Side-chain swaps in a minibinder against a DUF2695 protein

The starting design is a 91-residue minibinder that lays its second and third helices against a DUF2695 domain-containing protein from Actinomycetes. All structures and binding effects described here are computed predictions, not measurements.

Target sequence: MAVPPDKARRKQIRDQYKRAEREARAAALPMSREQLAELVEFVGDLVVSEGCDHTLRHTQVWIRAHDLEWTPIAGGLAELGGYCDCEVVMNCDPEDVFD

Starting binder: SLRQSLVELKEAFASLVFTGDMKYMVRYRDLFREIMDAVDGLDIDMMELLYNVMARAKATMNRFLRLGPGGVDLEEIVKEHERIVNEYLNQ

Backbone model:
């Protein structure tokens, strides 16, 4: 059966893609997968209704409301390409961070 | 279907760029997730092409988000994204 070589090649391709998409992994973002999913949903709803001002204003509201430390989270989001609320929604997918 | 989702991805990007309505950015993100969820079902050559296309499409979207509508040529960036996605669709 040739399945193991194909399986290994598929994994290699997937890993190459994930490495290119990510400079830092979950260990640099001090929040759970579930918290990130809730954050992204919250920010997305507000960006749709109120727009994005190219800052993390909605993100910061959520983080502070959940008693999380802003500075390490903002740093972790920046590593993932999330420099504003739009980018948090587009780039900070829980599946990419934690999987 | 994967091909339909890619067509809709192009439409969502164009709609975002020309209207500025962020519901199209959220739509784009959702389509992106759907497309990436389908990648493991492709033969290896198509999987590799789709990863390459999606990485470049996302880079074009991120350039638009970073620079804003005043920082890019709107028609050019939409055509760029379309050409990238069509590399897969034309197979």
């Amino acid at each position: 059966m040739a399945v193991p070589p194909d399986k290994a090649r598929r994994k290699q391709i997937r890993d190459q893609y994930k490495r290119a998409e990510r400079e830092a992994r979950a260990a640099a973002l001090p929040m759970s997968r579930e918290q990130l999913a809730e954050l992204v949903e919250f920010v997305g709803d507000l960006v749709v209704s109120e727009g994005c001002d190219h800052t993390l204003r909605h993100t910061q509201v959520w983080i502070r409301a959940h008693d999380l430390e802003w500075t390490p989270i903002a740093g972790g989001l920046a590593e993932l390409g999330g420099y504003c609320d739009c980018e948090v929604v587009m780039n900070c997918d829980p599946e990419d961070v934690f999987d | 279907s994967l091909r339909q989702s890619l067509v809709e991805l192009k439409e969502a990007f164009a709609s975002l760029v020309f209207t500025g309505d962020m519901k199209y950015m959220v739509r784009y993100r959702d389509l992106f997730r759907e497309i990436m969820d389908a990648v493991d079902g492709l033969d290896i050559d198509m999987m590799e092409l789709l990863y390459n296309v999606m990485a470049r499409a996302k880079a074009t979207m991120n350039r638009f988000l970073r620079l804003g509508p005043g920082g890019v040529d709107l028609e050019e960036i939409v055509k760029e994204h379309e050409r990238i996605v069509n590399e897969y669709l034309n197979q």

The binder's Met25, Tyr28, Met61 and Leu65 gather around a hydrophobic patch formed by the target's Cys86, Val89 and Met90. Further along helix 2, the binder faces the target's acidic tail, while the early part of helix 3 lies along the target's basic N-terminal helix. Each candidate makes one swap in the baseline, the best binder so far, and a swap is carried forward only if it improves on that baseline.

The first candidate, Asp40→Ile in helix 2, is predicted to be harmless. The aspartate forms a salt bridge with the target's Arg14 and a backbone hydrogen bond with its Arg10, whereas isoleucine finds no lasting partner. Those polar links seem to add little, perhaps because water competes for them. The starting design remains the baseline.

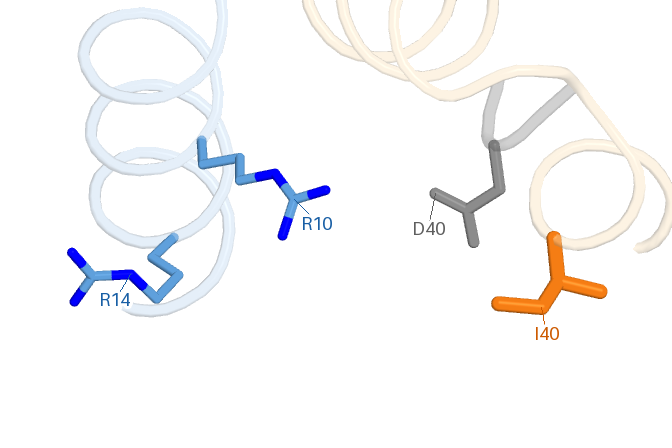
Asp40→Ile beside the target's Arg10 and Arg14, with the old side chain in gray, the new one in orange and target residues in blue. Here and below, any dashes link polar atoms that lie close in one sampled model; the text follows the consensus of the predictions, so the two can differ.

Lys23→Val, also in helix 2, is predicted to leave stability about the same. Both side chains only graze the target's Val48, so there is probably little to gain or lose by removing the charge.

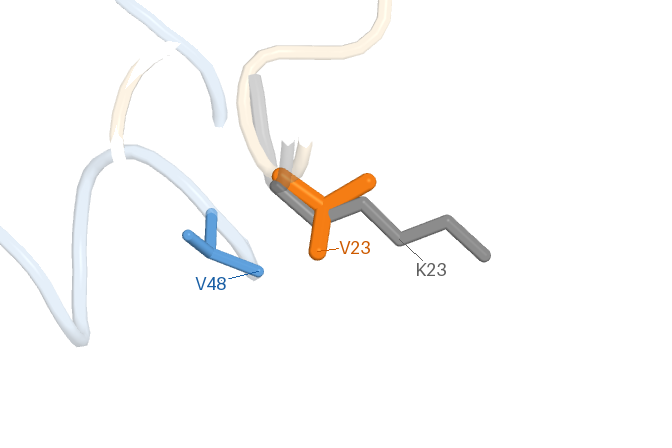
Lys23→Val near the target's Val48.

In helix 3, Ile44→Val is predicted to be harmless. Valine, one carbon smaller, still rests against the target's Arg9 and Arg10 but no longer reaches its Asp6. The binder's Asp45 gains a salt bridge to target Arg9, which may offset the loss. The swap is not kept.

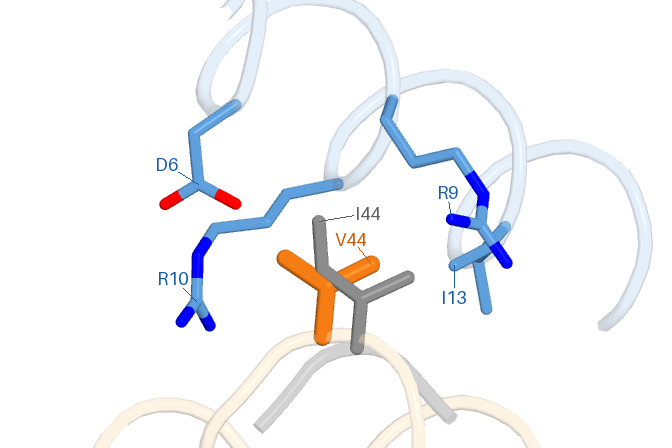
Ile44→Val with the target's Asp6, Arg9, Arg10 and Ile13.

Met25→Leu in helix 2 is predicted to stabilize the complex greatly. Methionine touches the target's Cys86 and Val89. Leucine keeps both and adds the neighboring Met90, which the binder's Phe32 now meets too. Leucine is about the same size as methionine but branched and less flexible, so it plausibly fits the patch more snugly and gives up less freedom on binding. This candidate becomes the baseline.

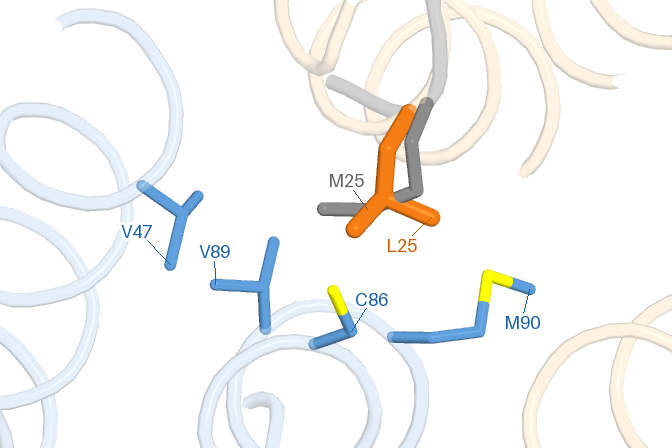
Met25→Leu with the target's Val47, Cys86, Val89 and Met90.

One turn along, Arg29→Lys is predicted to be very harmful. Arginine lies against the target's Val89. Lysine does too, and also reaches target Met90 and forms a salt bridge with target Asp93, while the binder's Phe32 loses its hold on that methionine. Disturbed packing may be part of the cost, but the contacts do not explain so large a drop.

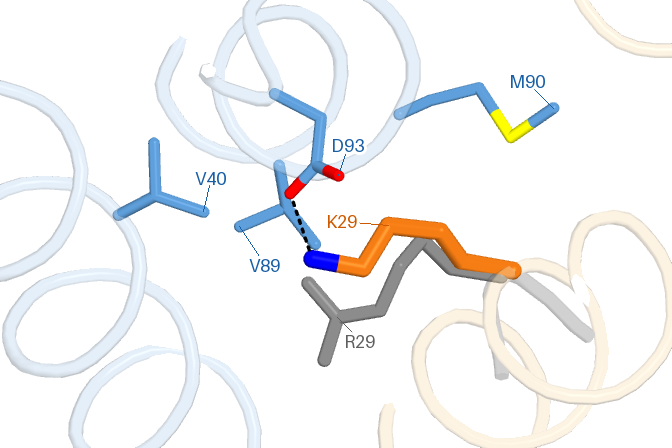
Arg29→Lys with the target's Val40, Val89, Met90 and Asp93.

Arg66→Tyr in helix 3 is predicted to destabilize the complex severely. The arginine leans on the target's Tyr83 and pairs with its Glu87, while tyrosine merely brushes that glutamate. A rigid, neutral ring apparently cannot replace a long side chain that supplies both packing and a positive charge.

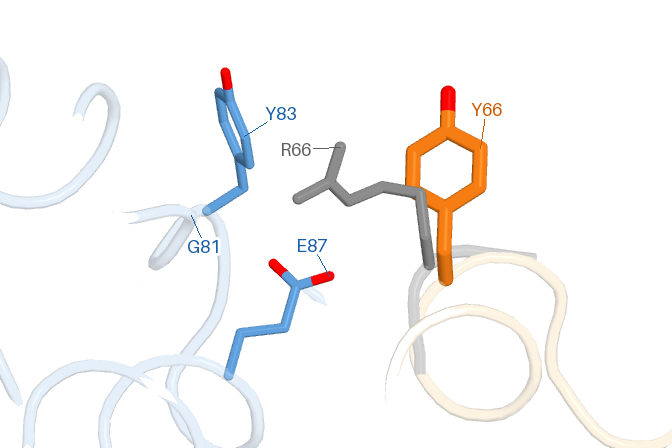
Arg66→Tyr beside the target's Gly81, Tyr83 and Glu87.

For Met22→Ala in helix 2, the predicted effect is very harmful. Methionine spans the target's Val47 and Cys86, but alanine reaches only the valine. Cutting the side chain back to a methyl group probably leaves the edge of the hydrophobic patch uncovered.

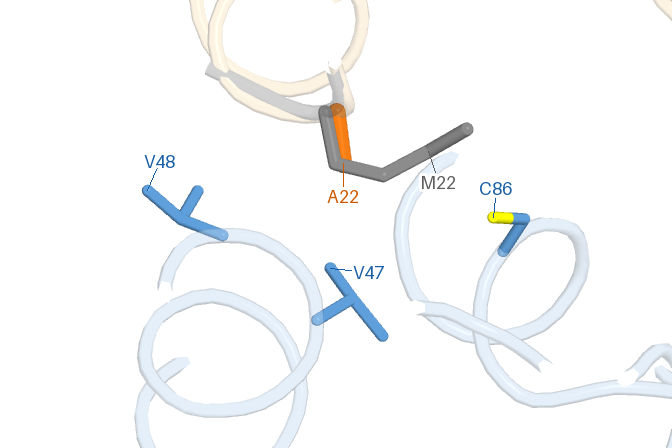
Met22→Ala with the target's Val47, Val48 and Cys86.

The candidate with Met36→Phe in helix 2 is predicted to be about as stable in complex as the baseline. Either residue sits against the target's Tyr17, and the ring picks up no new partner. Extra hydrophobic bulk seems to offer nothing here, and the baseline stands.

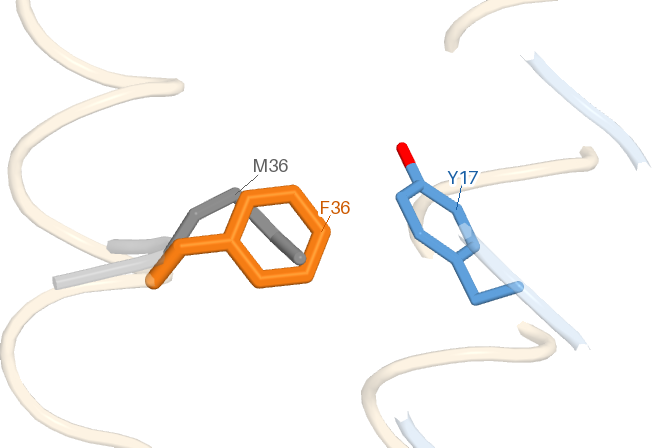
Met36→Phe next to the target's Tyr17.

Lys58→Val in helix 3 is predicted to destabilize the complex greatly. In this baseline, lysine forms salt bridges with the target's Glu21 and Asp96 and touches its Met90. Valine keeps only the methionine contact. The binder's Asn52 gains a hydrogen bond to target Tyr17, but the binder's Phe32 and Met36 lose their packing. Valine probably lacks the reach and polar tip that this site favors.

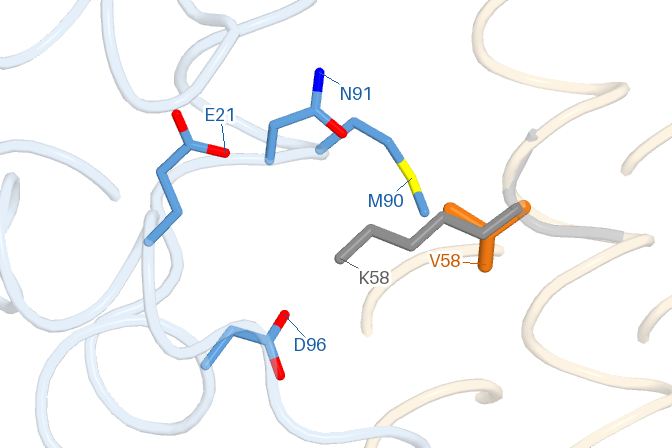
Lys58→Val with the target's Glu21, Met90, Asn91 and Asp96.

Nearby in helix 3, Ala55→Leu is predicted to be very harmful. Alanine hardly reaches the target's Tyr17, whereas leucine presses against its Tyr17, Ala20 and Glu21. More contact need not mean a better fit: the larger side chain may crowd the target's helix or screen the glutamate from water.

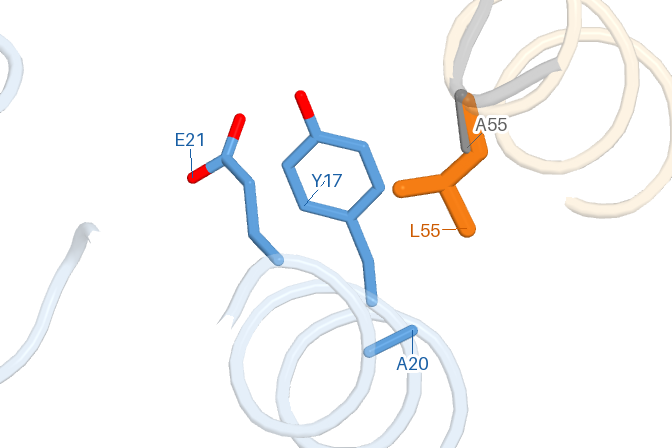
Ala55→Leu facing the target's Tyr17, Ala20 and Glu21.

Met47→Phe, early in helix 3, is predicted to be harmless. Both residues lie across the target's Arg10, Ile13 and Arg14, suggesting that either hydrophobic shape will serve. The binder's Met36 slips away from target Tyr17 at no evident cost. The swap is not carried forward.

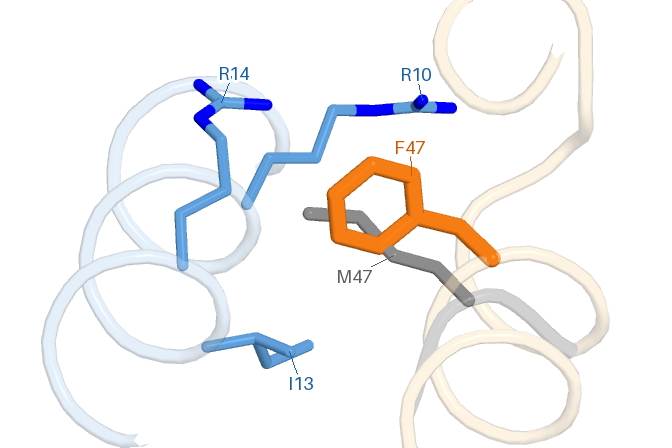
Met47→Phe with the target's Arg10, Ile13 and Arg14.

Back in helix 2, Asp37→Arg is predicted to be helpful. The aspartate has no steady partner in the baseline, and in the starting model it sits near the target's Glu95, another negative charge. Arginine forms a salt bridge with that glutamate, so the gain likely comes from matching the charge of the acidic tail. Arg37 joins Leu25 in the baseline.

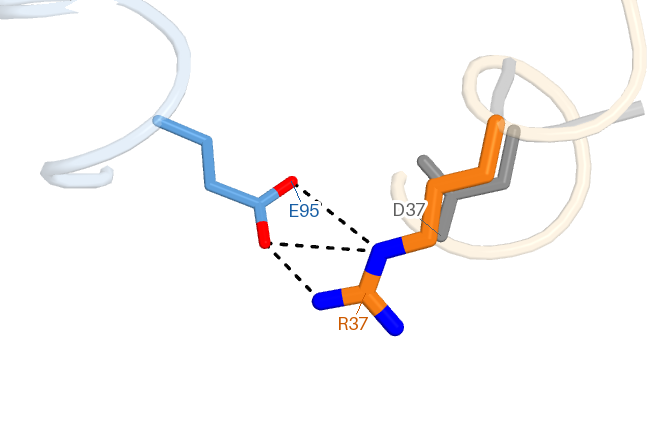
Asp37→Arg opposite the target's Glu95.

Next door, Met36→Lys is predicted to stabilize the complex. It trades packing against the target's Tyr17 for a salt bridge with its Asp96, plausibly extending the charge match along the tail. Contacts with the target's N-terminal helix also rearrange. The binder's Ile44 leaves target Arg9 for Lys7 and Lys11, the binder's Asp45 pairs with target Lys7, and the binder's Asp40 and Leu42 lose their backbone hydrogen bonds to target Arg10. The baseline now carries Leu25, Lys36 and Arg37.

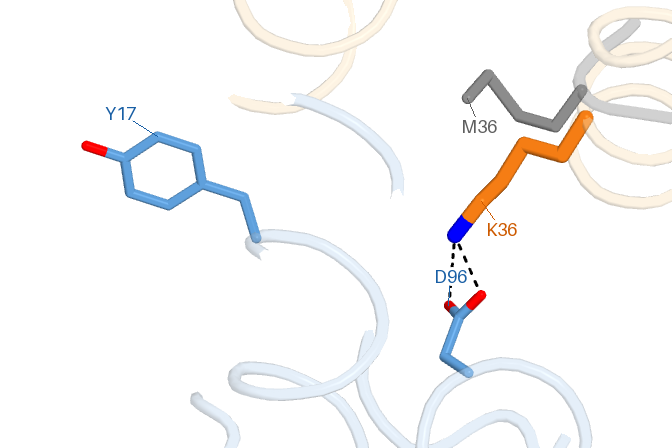
Met36→Lys with the target's Tyr17 and Asp96.

Arg29→Ile in helix 2 is predicted to destabilize the complex sharply. Isoleucine keeps arginine's contact with the target's Val89 and adds its Met90, but the binder shifts. Its Leu25 comes away from both of those residues, and its Phe32 from the methionine. As with lysine at this position, reaching target Met90 seems to come at the expense of the neighbors' packing.

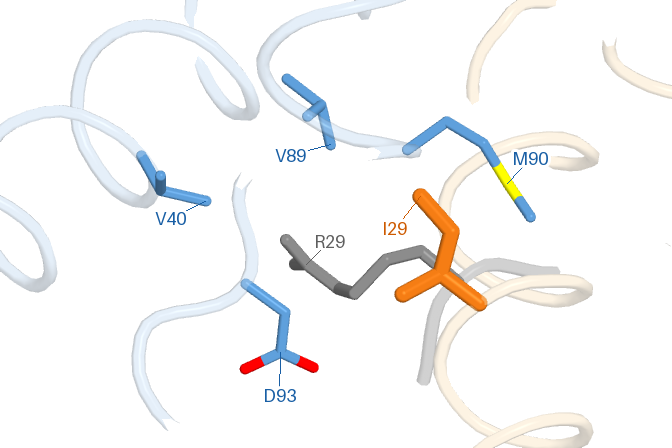
Arg29→Ile with the target's Val40, Val89, Met90 and Asp93.

A turn further along, Arg33→Asn is predicted to be harmful. Arginine forms a salt bridge with the target's Asp93 and rests against its Glu95, while the shorter, neutral asparagine offers only a hydrogen bond to the aspartate. The binder's Arg29 takes over the salt bridge, apparently without making up the loss, and the binder's Phe32 parts from target Met90.

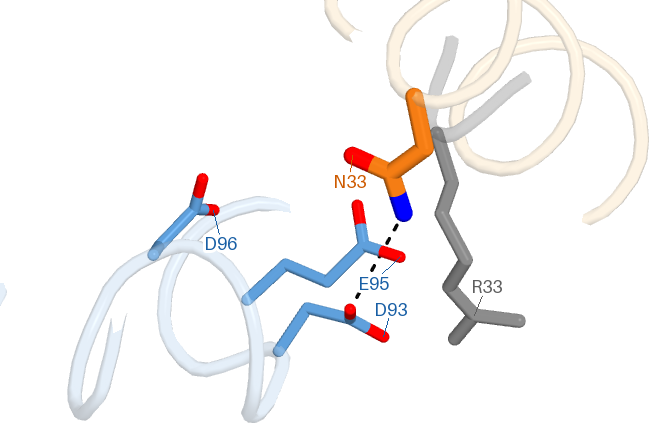
Arg33→Asn beside the target's Asp93, Glu95 and Asp96.

At the same position, Arg33→Tyr is predicted to be very harmful. Tyrosine lies against the target's Asp93 and Asp96 and hydrogen-bonds to the latter, but the salt bridge is gone, as is the one between binder Asp45 and target Lys7. Taken with asparagine, this suggests that a neutral hydrogen bond is a poor substitute for positive charge among these acids.

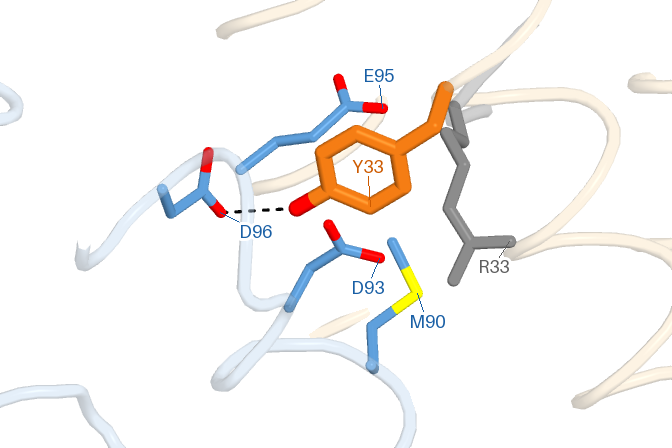
Arg33→Tyr with the target's Met90, Asp93, Glu95 and Asp96.

Arg37→Lys in helix 2 is predicted to destabilize the complex. Lysine keeps the charge but loses the salt bridge to the target's Glu95 and settles on no other partner. The binder's Arg33 also leaves that glutamate and pairs with target Glu41. Arginine's longer reach and broad, forked tip probably matter at position 37 as well as its charge.

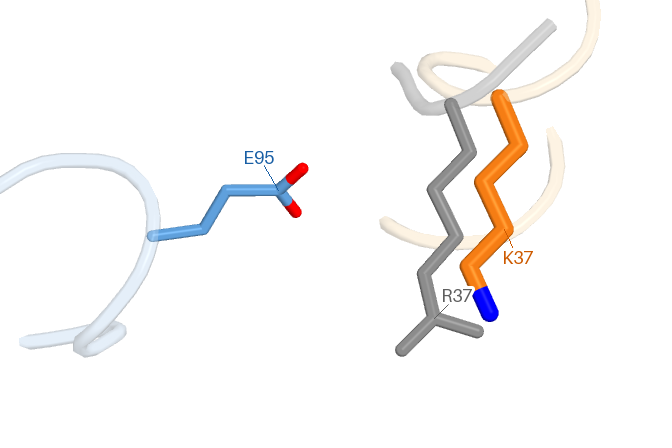
Arg37→Lys opposite the target's Glu95.

In helix 3, Lys58→Tyr is predicted to be harmful. In the current baseline, lysine rests on the target's Asn91 without its earlier salt bridges. Tyrosine keeps that contact, adds a hydrogen bond to the asparagine and touches target Met90, but the binder shifts. Its Arg33 loses target Glu95, and its Ile44 loses target Lys7 and Lys11. The local gains may not repay that displacement or the lost charge.

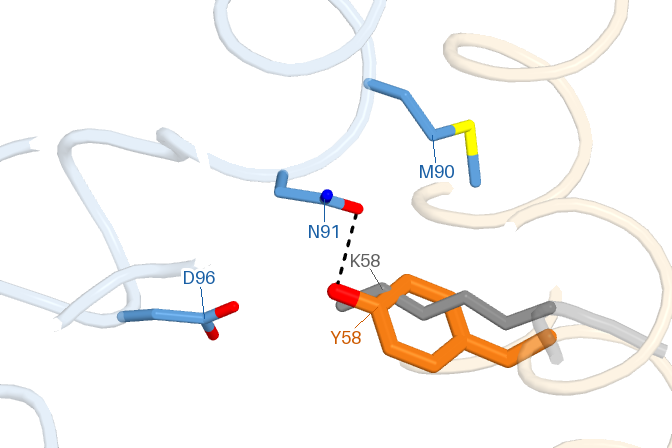
Lys58→Tyr with the target's Met90, Asn91 and Asp96.

Arg29→Glu in helix 2 is predicted to destabilize the complex greatly. The contact with the target's Val89 disappears and the binder docks differently, with the glutamate only skimming target Tyr83. Repulsion from the acidic tail could contribute, but since lysine also fares badly here, the position seems to depend on arginine's shape too.

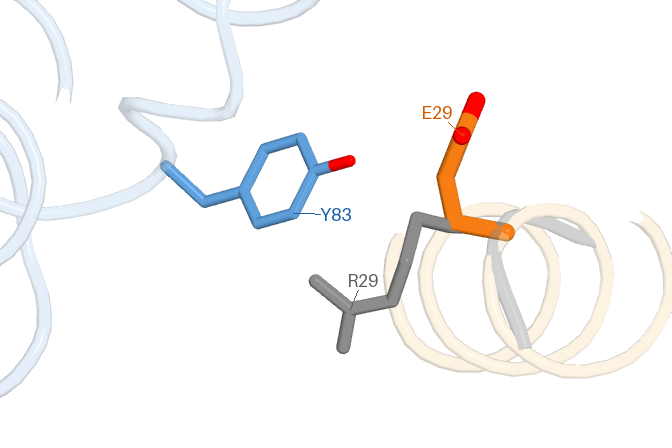
Arg29→Glu near the target's Tyr83, with the old binder superimposed on the new pose.

The best design overall combines Met25→Leu, Met36→Lys and Asp37→Arg, and it is predicted to form a far more stable complex than the starting design, with a confidently modelled interface.

Final binder: SLRQSLVELKEAFASLVFTGDMKYLVRYRDLFREIKRAVDGLDIDMMELLYNVMARAKATMNRFLRLGPGGVDLEEIVKEHERIVNEYLNQ

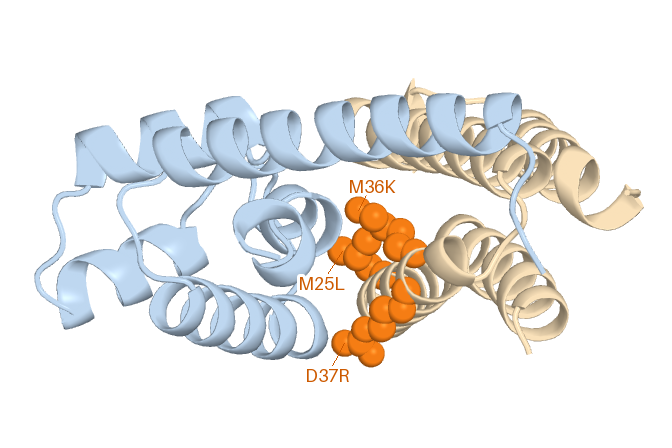
The whole final complex, with the target in pale blue, the binder in pale orange and the side chains that differ from the start as orange spheres.

Against this target, the predictions favor a closely fitted hydrophobic center with positive charges alongside it. The binder's Met22, Leu25, Tyr28, Phe32, Met61 and Leu65 cover the target's patch of Cys86, Val89 and Met90, with leucine preferred to methionine at binder position 25 and methionine to alanine at 22. Beside them, the binder's Arg33, Lys36, Arg37 and Arg66 pair with the target's Asp93, Asp96, Glu95 and Glu87, respectively. The models also favor keeping the binder's Arg29, Lys58 and small Ala55, although their direct contacts look modest. Binder positions 23, 40, 44 and 47 tolerate the swaps tried but gain nothing from them.

The predictions argue against neutral replacements for the binder's Arg33 and Arg66, acidic side chains facing the target's tail, and added bulk at binder position 55. They also warn against treating lysine as equivalent to arginine at binder positions 29 and 37, and against gaining a local contact at the cost of the packing around the target's Met90.